Reading a Nanobody Interface on an Mrr-Type Restriction Endonuclease

What is the target? It is the Mrr domain-containing protein of a type IV restriction endonuclease from Geobacillus, and the sequence shown may be only one domain of it. Enzymes of this type cut DNA that carries modified bases.

Target sequence: MEFEQLVYLYLKSTGWQPIKTPEAKDGGVDIVVTNKADGLKIAVQVKHYYRSKSQVTVKDIRELDSAKKNHGCIGTWFITSGTFTNAALVEADMRKMRTSDITYVETKILPWREHQARKHQKSHS

The binder is a nanobody, a single antibody domain that usually grips its target with three loops, CDR1, CDR2 and CDR3. Its residues are numbered straight along the chain, not by an antibody scheme.

Starting nanobody: QVQLVESGGGSVQAGGSLRLSCVASGDTSILQTMGWFRQAPGKEREGVAALNRRTGYTYYADSVKGRFTVSLDNAKNTVYLQMNSLKPEDTALYYCAAAVDTPRFWRYAGDWDYWGQGTQVTVSA

This is the structural model for those sequences.
């Protein structure tokens, strides 16, 4: 919940127009975004594996790819605070899925959150 | 924090070959995808070739398949574009690009994080 909410707010602030899905009966899609630049709907799965030995697997990649049509999406994007197995990365490449791991979180999402926190602090001081 | 510098552009007669190089410097460990775009006068910037550093997968525009080869030397943080059988239509400003994740559509410039200044390739009839 905390990590998924962080990703949602990041996507909203950075122009992706995110909509949270209801607790999915099909599984596999947490957020649907619309890229303003190309208008494509993208099914986003979020997995919080920070400090976990668990990795995103080929099964997880296949589940997201299979679920995208149920949400009217052509594109897919898997975001994790952990890592992907090598097999998962190969599978995602073959399916043209965007994959963002802990490196993306640390270089894009966390710096954005820090900037938002500084802006909030300035507006209340 | 990451700089990309292209080299190897120039003028060549149709049927000739050129090899472009792009050296990445700075915090290069965050780079997961590298590739080449080009822009001809009066046209939009278009993806030419890309390489996923984690999987080794390569991608090519249909117009260059069989003629161009993208490759990577991880020890030198250098991505290459070998361009063979050059045609006048290949004349363009060629840009190196890199991303901290795996873009969903490698040809879409908007998902790439870092850009070089470009190197001119001119192919005369």
């Amino acid at each position: 919940m905390e990590f998924e909410q962080l990703v949602y707010l990041y996507l909203k602030s950075t122009g992706w127009q995110p909509i949270k899905t209801p607790e999915a009966k099909d599984g596999g899609v947490d957020i649907v975004v619309t890229n303003k630049a190309d208008g494509l709907k993208i099914a986003v799965q979020v997995k919080h594996y920070y400090r976990s030995k668990s990795q995103v697997t080929v099964k997880d990649i296949r589940e997201l790819d299979s679920a995208k049509k149920n949400h009217g999406c052509i594109g897919t994007w898997f975001i994790t605070s952990g890592t992907f197995t090598n097999a998962a990365l190969v599978e995602a490449d073959m399916r043209k899925m965007r994959t963002s791991d802990i490196t993306y979180v640390e270089t894009k999402i966390l710096p954005w959150r820090e900037h938002q926190a500084r802006k909030h602090q300035k507006s209340h001081s | 924090q990451v700089q990309l510098v292209e080299s190897g552009g120039g003028s060549v007669q149709a049927g000739g070959s050129l090899r472009l190089s792009c050296v990445a410097s700075g915090d290069t460990s965050i780079l997961q995808t590298m590739g080449w775009f080009r822009q001809a006068p009066g046209k939009e910037r278009e993806g030419v070739a890309a390489l996923n550093r984690r999987t080794g997968y390569t991608y090519y525009a249909d117009s260059v398949k069989g003629r161009f080869t993208v490759s990577l030397d991880n020890a030198k943080n250098t991505v290459y574009l070998q361009m063979n059988s050059l045609k006048p239509e290949d004349t363009a400003l060629y840009y190196c690009a890199a991303a901290v994740d795996t873009p969903r559509f490698w040809r879409y410039a908007g998902d790439w994080d870092y850009w070089g200044q470009g190197t001119q390739v001119t192919v005369s009839a």

Where does it sit? One helix of the target offers Leu89, Val90, Asp93 and Met94. A strand offers Arg98, Thr99 and Ser100, the following loop offers Asp101, and a second helix offers Thr103, Tyr104, Thr107 and Lys108. Trp16, Asn35 and Lys96 lie nearby. So the surface mixes greasy patches with both charges: acidic at Asp93 and Asp101, basic at Lys96, Arg98 and Lys108.

Both the structures and the verdicts on binding here are computer estimates, drawn from predicted interfaces; nobody has measured them. Each mutant is compared with the baseline, the best design so far, which at first is the starting nanobody.

1. Q: Take Tyr108 in CDR3, which packs on the target's Ala37. With Y108N, is binding to the target tightened or loosened? A: Seemingly neither, by the prediction. Asn108 makes no steady contact with the target. The likely reading is that the tyrosine's one contact, with a small alanine, contributes little. The baseline stays as it is.

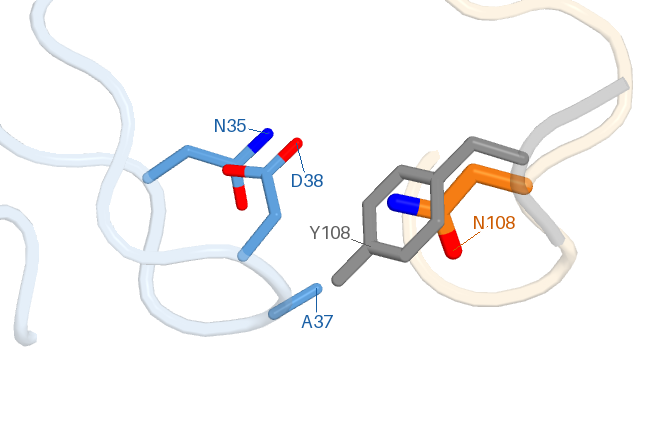
Close-up of Y108N, with the old side chain in gray, the new one in orange and the target's Asn35, Ala37 and Asp38 in blue. Dashes in these pictures mark polar contacts in a single prediction; some don't hold up in repeat predictions, and the text doesn't count them.

2. Q: Now Y57S/D111G. Tyr57 in CDR2 packs on the target's Val90, Asp93 and Met94; Asp111 in CDR3 packs on Arg98 and forms a salt bridge with it. Where does this mutant stand relative to the baseline? A: Level with it, as modelled. Ser57 hydrogen-bonds to Asp93, while Gly111 has no steady contact. The binder's Arg54 gains a hydrogen bond to the backbone of Thr99 and Tyr59 packs on Asp93, but Asn52 loses its hydrogen bond to Asp93. Perhaps the loss at Arg98 is bearable because the binder's Asp101 also pairs with that arginine. The baseline is unchanged.

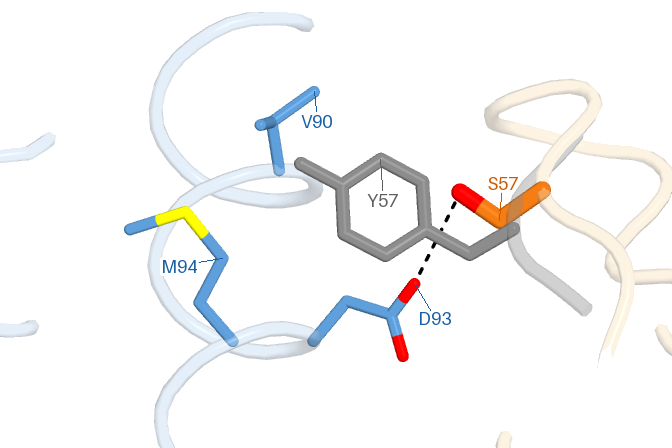
Close-up of Y57S beside the target's Val90, Asp93 and Met94.

3. Q: Stay in CDR2 for N52D/Y57H. Asn52 hydrogen-bonds to the target's Asp93, and Tyr57 packs on Val90, Asp93 and Met94. Does this mutant improve binding over the baseline? A: No, predicted binding declines, and by a large margin. The whole pose shifts. Asp52 has no steady contact, His57 packs on and hydrogen-bonds to Asp93, and the neighbouring Thr55 loses its contacts with Leu89 and Val90 and its hydrogen bond to Asp93. An acid at position 52 probably repels Asp93, though two changes came together. The baseline stands.

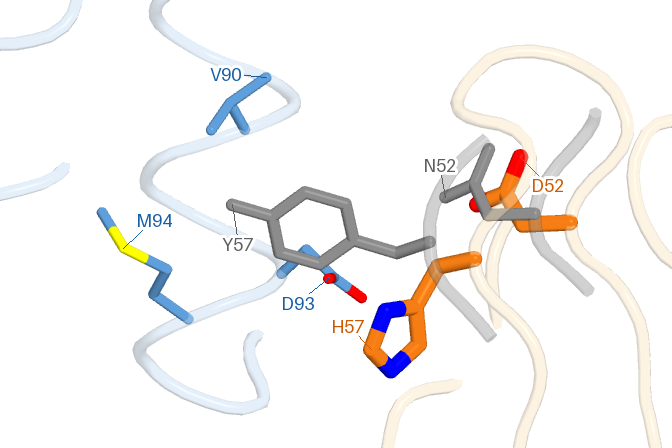
Close-up of Y57H and N52D beside the target's Val90, Asp93 and Met94.

4. Q: Return to Tyr108, still packing on the target's Ala37. Is Y108S worth pursuing for binding? A: Not for binding; the prediction is unchanged. Ser108 has no steady contact, and elsewhere the side chain of Thr102 gains a hydrogen bond to the backbone of Thr99. As with asparagine, a small polar residue appears to cost nothing here. The baseline is kept.

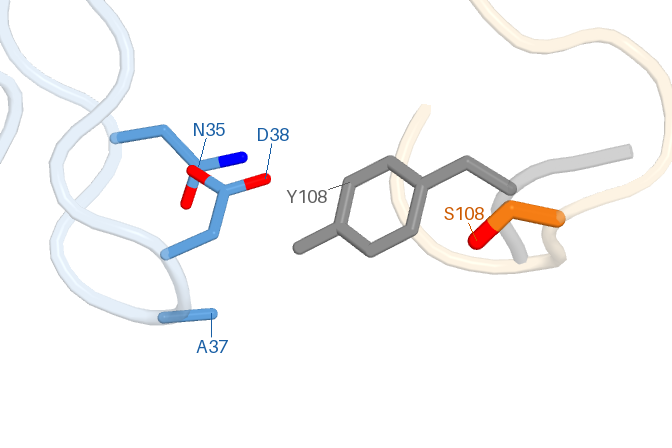
Close-up of Y108S beside the target's Asn35, Ala37 and Asp38.

5. Q: Next, V100I/D101S in CDR3. Val100 packs on the target's Tyr104 and Lys108. The binder's Asp101 forms a salt bridge with Arg98, hydrogen-bonds to Ser100, and packs on Ser100 and Tyr104. What is the likely effect? A: Likely a large loss in predicted binding. Ile100 keeps its contacts and adds Thr103. Ser101 still hydrogen-bonds to Arg98 and packs on Ser100, but the salt bridge is gone. Phe105 and Tyr108 gain packing on Lys96 and Asn35, while Gln32 loses its hydrogen bond to the target's Asp101. The missing negative charge opposite Arg98 is the likelier culprit, but the pair cannot prove it. The baseline holds.

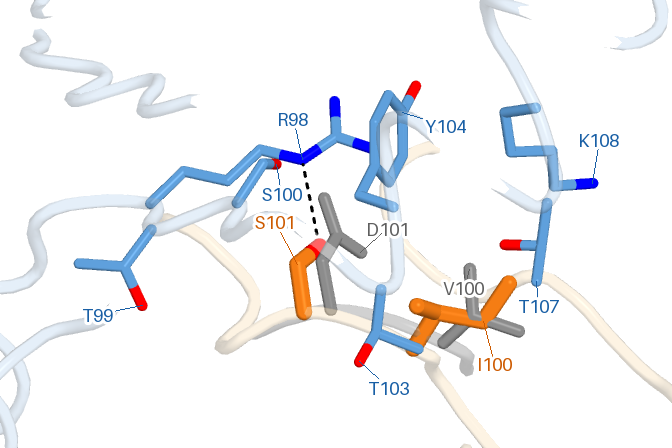
Close-up of D101S and V100I beside target residues Arg98, Thr99, Ser100, Thr103, Tyr104, Thr107 and Lys108.

6. Q: Consider R54K/R104D/D111Y. Arg54 packs on the target's Leu89 and forms a salt bridge with its Asp101; Arg104 packs on Arg98; Asp111 packs on Arg98 and pairs with it. Is binding gained or reduced? A: Reduced, and far so, in the prediction. The model does not settle on a reliable arrangement for this mutant, so there are no new contacts to interpret, and the three changes cannot be told apart. The baseline remains.

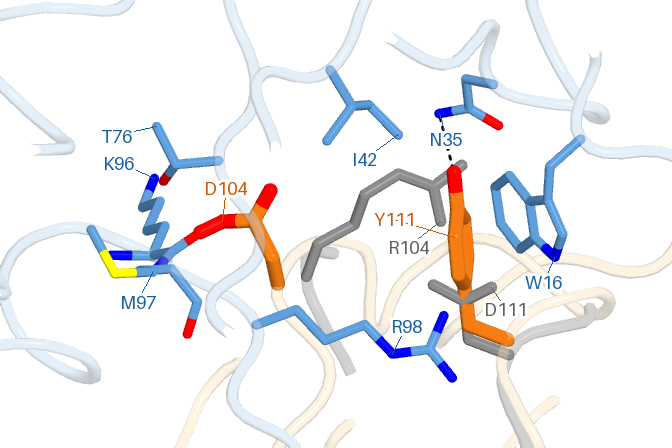
Close-up of R104D and D111Y beside target residues Trp16, Asn35, Ile42, Thr76, Lys96, Met97 and Arg98.

7. Q: What about larger side chains, N52L/Y57W/Y108W? Asn52 hydrogen-bonds to the target's Asp93, Tyr57 packs on Val90, Asp93 and Met94, and Tyr108 packs on Ala37. Is binding tightened or loosened? A: Loosened, by the look of the model. Leu52 only grazes Asp93. Trp57 keeps Val90 and Asp93 but not Met94, and Trp108 packs on Asn35 and Asp38. Thr55 again loses Leu89, Val90 and its hydrogen bond to Asp93. That loss may matter, but nothing here shows which change causes it. The baseline is retained.

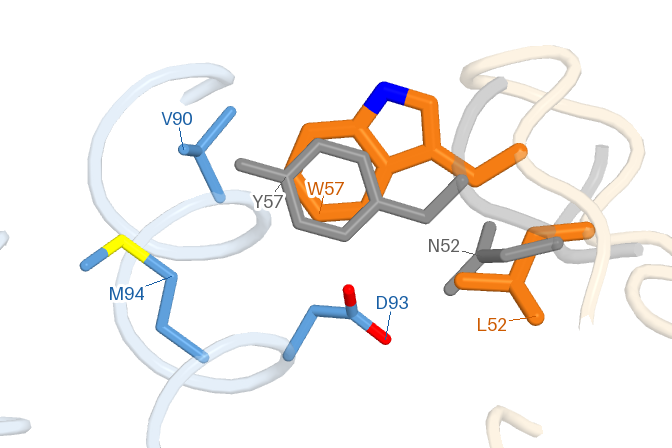
Close-up of Y57W and N52L beside the target's Val90, Asp93 and Met94.

8. Q: Try N52Y/D113S. Asn52 hydrogen-bonds to the target's Asp93, and Asp113 in CDR3 packs on Lys108 and forms a salt bridge with it. Where does this mutant stand relative to the baseline? A: Level with it, on the computed estimate. Tyr52 packs on Asp93 instead of hydrogen-bonding, and Ser113 has only slight contact with Lys108. An uncharged residue at 52 seems acceptable beside Asp93, and the Lys108 salt bridge looks expendable, at least in this pairing. The baseline does not move.

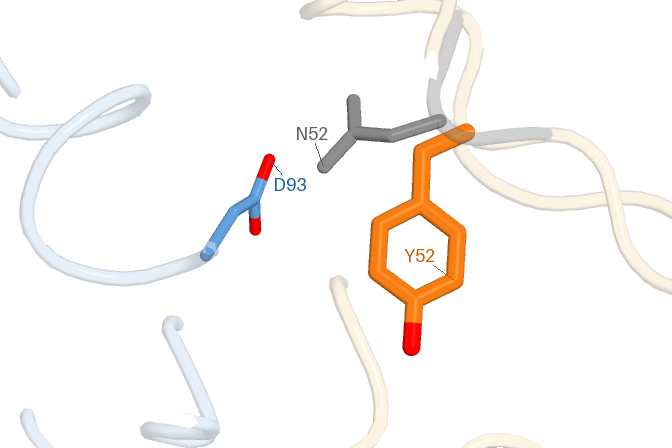
Close-up of N52Y beside the target's Asp93.

9. Q: Here is Q32R/P103L/Y108R. Gln32 in CDR1 hydrogen-bonds to the target's Asp101, Pro103 has slight contact with Arg98, and Tyr108 packs on Ala37. Is binding improved over the baseline? A: Yes, predicted binding improves. Arg32 forms a salt bridge with Asp101, and packs on and hydrogen-bonds to Thr103. Leu103 still only grazes Arg98, and Arg108 lies lightly against Trp16, Asn35 and Asp38. Arg104 now packs on Lys96 and hydrogen-bonds to its backbone, and Phe105 packs on Ile42. A positive charge facing Asp101 probably helps, though the three changes share the credit. All three enter the new baseline.

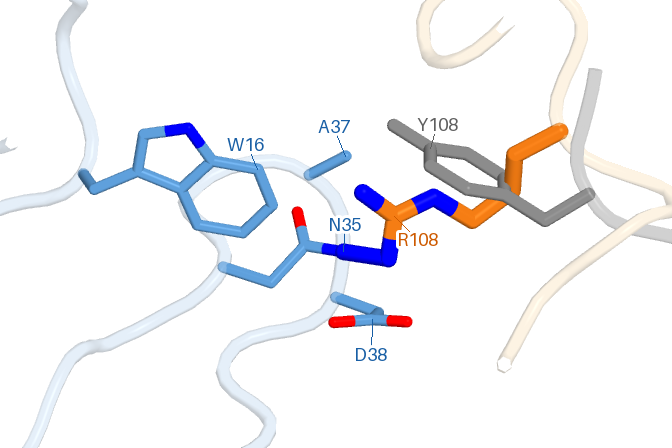
Close-up of Y108R beside the target's Trp16, Asn35, Ala37 and Asp38.

10. Q: Now N52D by itself. Asn52 packs on the target's Asp93 and hydrogen-bonds to it. Is this mutant worth pursuing? A: No, it is predicted to bind far worse. No trustworthy pose emerges, so there are no new contacts to describe. But this is a single change, and the likely reason is plain: it sets one negative charge against another. The baseline is kept.

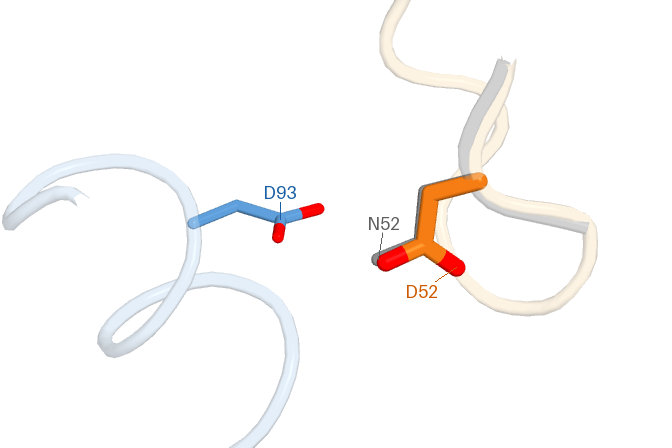
Close-up of N52D, laid onto the earlier design's pose, beside the target's Asp93.

11. Q: Leu103 has only slight contact with the target's Arg98. What is the likely effect of L103V? A: Likely no real change in binding. Val103 has no steady contact, while Phe105 gains packing on Asn35 and Arg108 on Asp38. One modest greasy residue replaces another at a spot that touches little, so a flat result is unsurprising. Leu103 stays in the baseline.

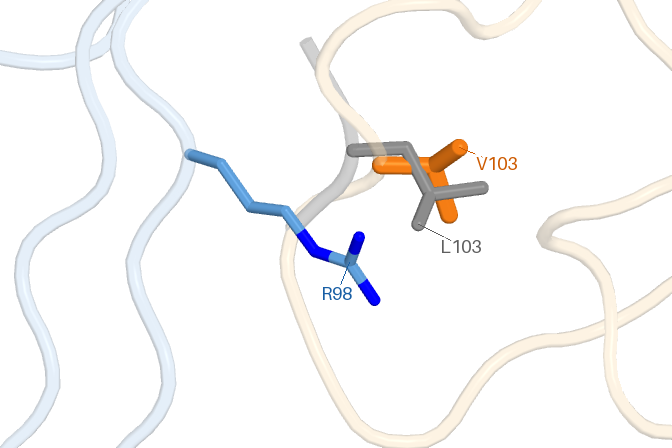
Close-up of L103V beside the target's Arg98.

12. Q: Back to Asn52, packing on and hydrogen-bonding to the target's Asp93. Is binding gained or reduced with N52L? A: Neither; the prediction is unchanged. Leu52 packs on Asp93 without the hydrogen bond. The binder's Asp111 gains packing on Trp16, while Thr55 loses Leu89 and Tyr59 loses its hydrogen bond to Asp93. Leucine carries no charge to repel Asp93, which may be why it passes where aspartate does not. The baseline keeps Asn52.

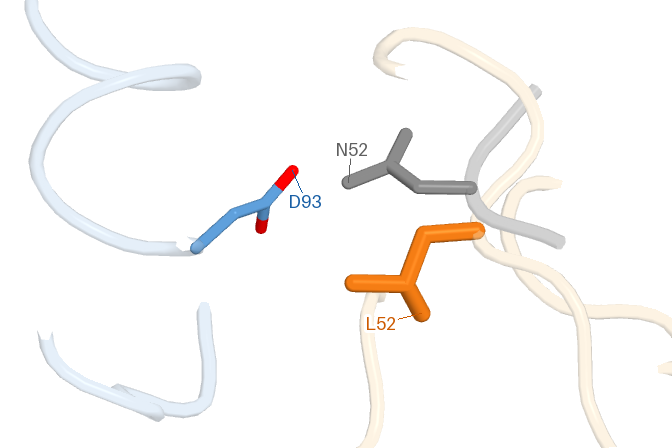
Close-up of N52L beside the target's Asp93.

13. Q: Look at R54Q/G110D. Arg54 packs on the target's Leu89 and forms a salt bridge with its Asp101; Gly110 in CDR3 has no steady contact. Is binding tightened or loosened? A: Tightened, by the model's reckoning. Gln54 still packs on Leu89 but gives up the salt bridge, and Asp110 touches nothing steadily. The contacts do not explain the gain, and the two changes cannot be separated. Both join the baseline.

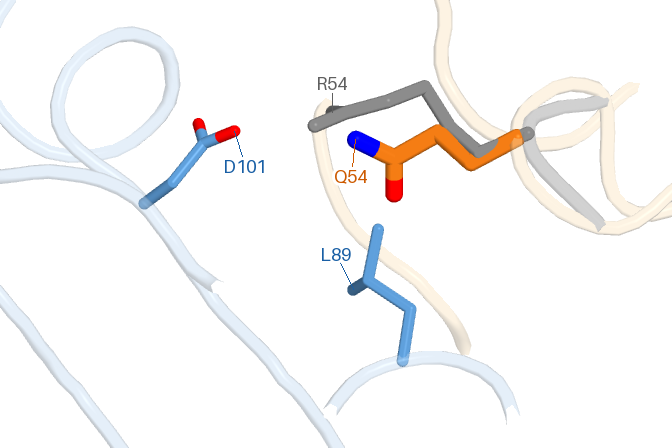
Close-up of R54Q beside the target's Leu89 and Asp101.

14. Q: Take V100Q/D111M. Val100 packs on the target's Tyr104 and Lys108, and Asp111 lies lightly against Trp16 and Arg98. Where does the mutant stand relative to the baseline? A: Far behind it, as predicted. Gln100 keeps Lys108 but loses Tyr104, and Met111 packs on Trp16. Asn52 packs on Asp93, but Ile30 loses Thr107 and Asp113 loses its packing on Lys108. A polar side chain may suit the spot beside Tyr104 poorly, though Met111 may share the blame. The baseline stands.

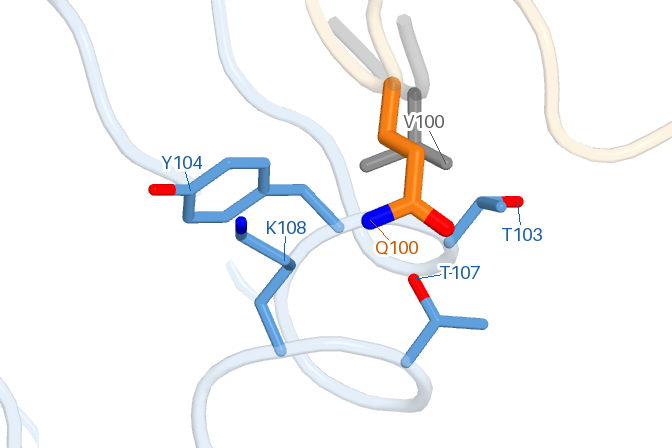
Close-up of V100Q beside the target's Thr103, Tyr104, Thr107 and Lys108.

15. Q: Next, T55F/D101T. Thr55 packs on the target's Leu89 and Val90 and hydrogen-bonds to Asp93. The binder's Asp101 pairs with Arg98, hydrogen-bonds to Ser100, and packs on Arg98, Ser100 and Tyr104. Has binding improved over the baseline? A: No, predicted binding declines sharply. Phe55 keeps Leu89 and Val90 but not the hydrogen bond. Thr101 hydrogen-bonds to Ser100 and the backbone of Thr99, and packs on Ser100 and Tyr104, without the salt bridge. Asn52 loses its hydrogen bond to Asp93, Gln54 swaps Leu89 for a hydrogen bond to Asn86, and Arg104 gives up its hydrogen bond to the backbone of Lys96, ending near that like charge. Losing the acid opposite Arg98 probably hurts again, though Phe55 is not cleared. The baseline is unchanged.

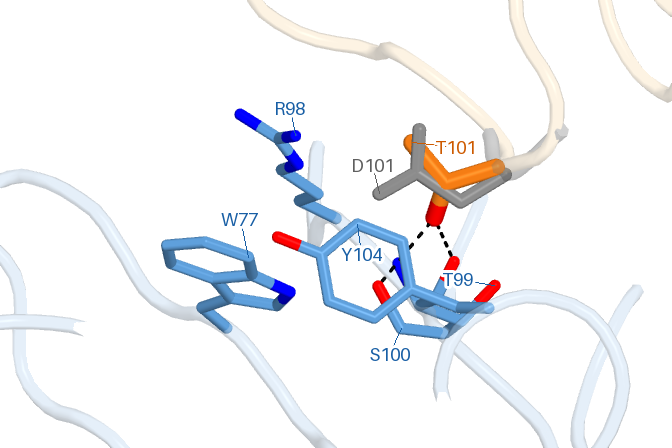
Close-up of D101T beside the target's Trp77, Arg98, Thr99, Ser100 and Tyr104.

16. Q: Arg104 packs on the target's Lys96 and hydrogen-bonds to its backbone. Is R104G worth pursuing? A: Yes, it is predicted to bind better. Gly104 only grazes Lys96, Met97 and Arg98. Yet Leu103 and Asp111 now pack on Arg98, and Phe105 packs on Gly75, while Arg108 loses a salt bridge with Asp38. Removing a positive charge from beside Lys96 and Arg98 is a plausible reason, and this change stands alone. Gly104 enters the baseline.

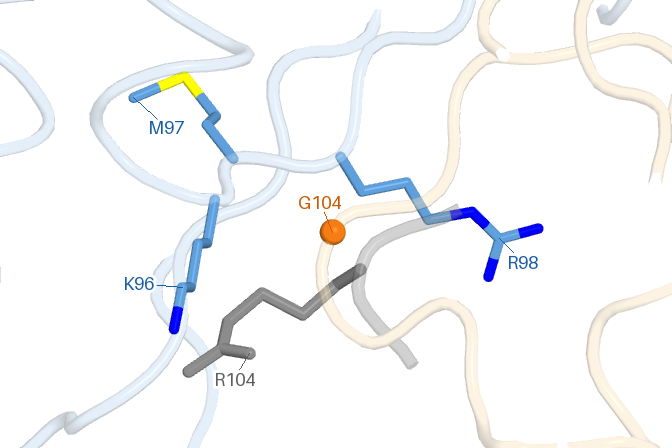
Close-up of R104G beside the target's Lys96, Met97 and Arg98.

17. Q: Consider Y59R/R108H. Tyr59 in CDR2 hydrogen-bonds to the target's Asp93; Arg108 packs on Asn35 and hydrogen-bonds to it. What is the likely effect? A: Likely no real change in binding. Arg59 has slight contact with Asp93 and Lys96, and His108 hydrogen-bonds to Asn35 and Asp38. His108 stays polar and still engages Asn35, which fits a flat result. Neither change is carried forward.

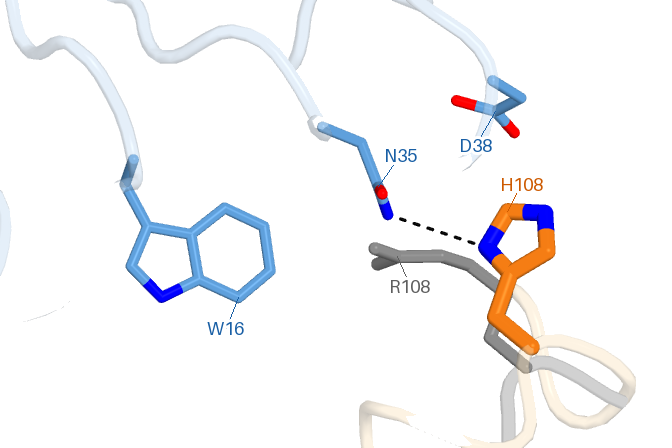
Close-up of R108H beside the target's Trp16, Asn35 and Asp38.

So which design ends as the best? It is the mutant from trial 16, which carries Q32R, R54Q, P103L, R104G, Y108R and G110D, and is predicted to bind far better than the starting nanobody.

Final nanobody: QVQLVESGGGSVQAGGSLRLSCVASGDTSILRTMGWFRQAPGKEREGVAALNRQTGYTYYADSVKGRFTVSLDNAKNTVYLQMNSLKPEDTALYYCAAAVDTLGFWRRADDWDYWGQGTQVTVSA

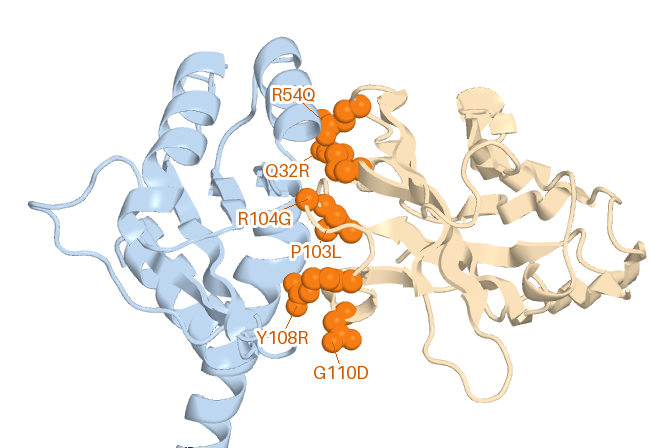
The whole final complex, with the target in pale blue, the binder in pale orange and the side chains that differ from the start as orange spheres.

What, then, does this target want from a binder? The predictions favor an acid at binder position 101, facing the target's Arg98: serine and threonine both go with large losses, each alongside another change. They favor an uncharged residue at 52, beside Asp93. Asparagine, leucine and tyrosine all serve there, while aspartate fails even alone.

At position 32, arginine looks well matched to the target's Asp101, though it arrived with two other changes. At 104, near Lys96 and Arg98, glycine is favored over arginine on the strength of a single change. At 100, a greasy residue beside Tyr104 is the cautious choice, since glutamine appears in a much weaker mutant; isoleucine remains unresolved. At 54, glutamine serves, for reasons the contacts do not show.

Where is there freedom? Position 108 accepts asparagine, serine and histidine without loss, and 103 takes leucine or valine alike. Position 111 tolerates glycine in one pairing, but tyrosine and methionine there appear only in much weaker mutants. Thr102 and Ile30 also touch the target, but were never changed, so their worth is untested.

What should be avoided? Above all, a negative charge next to Asp93, and, very probably, the loss of the negative charge facing Arg98.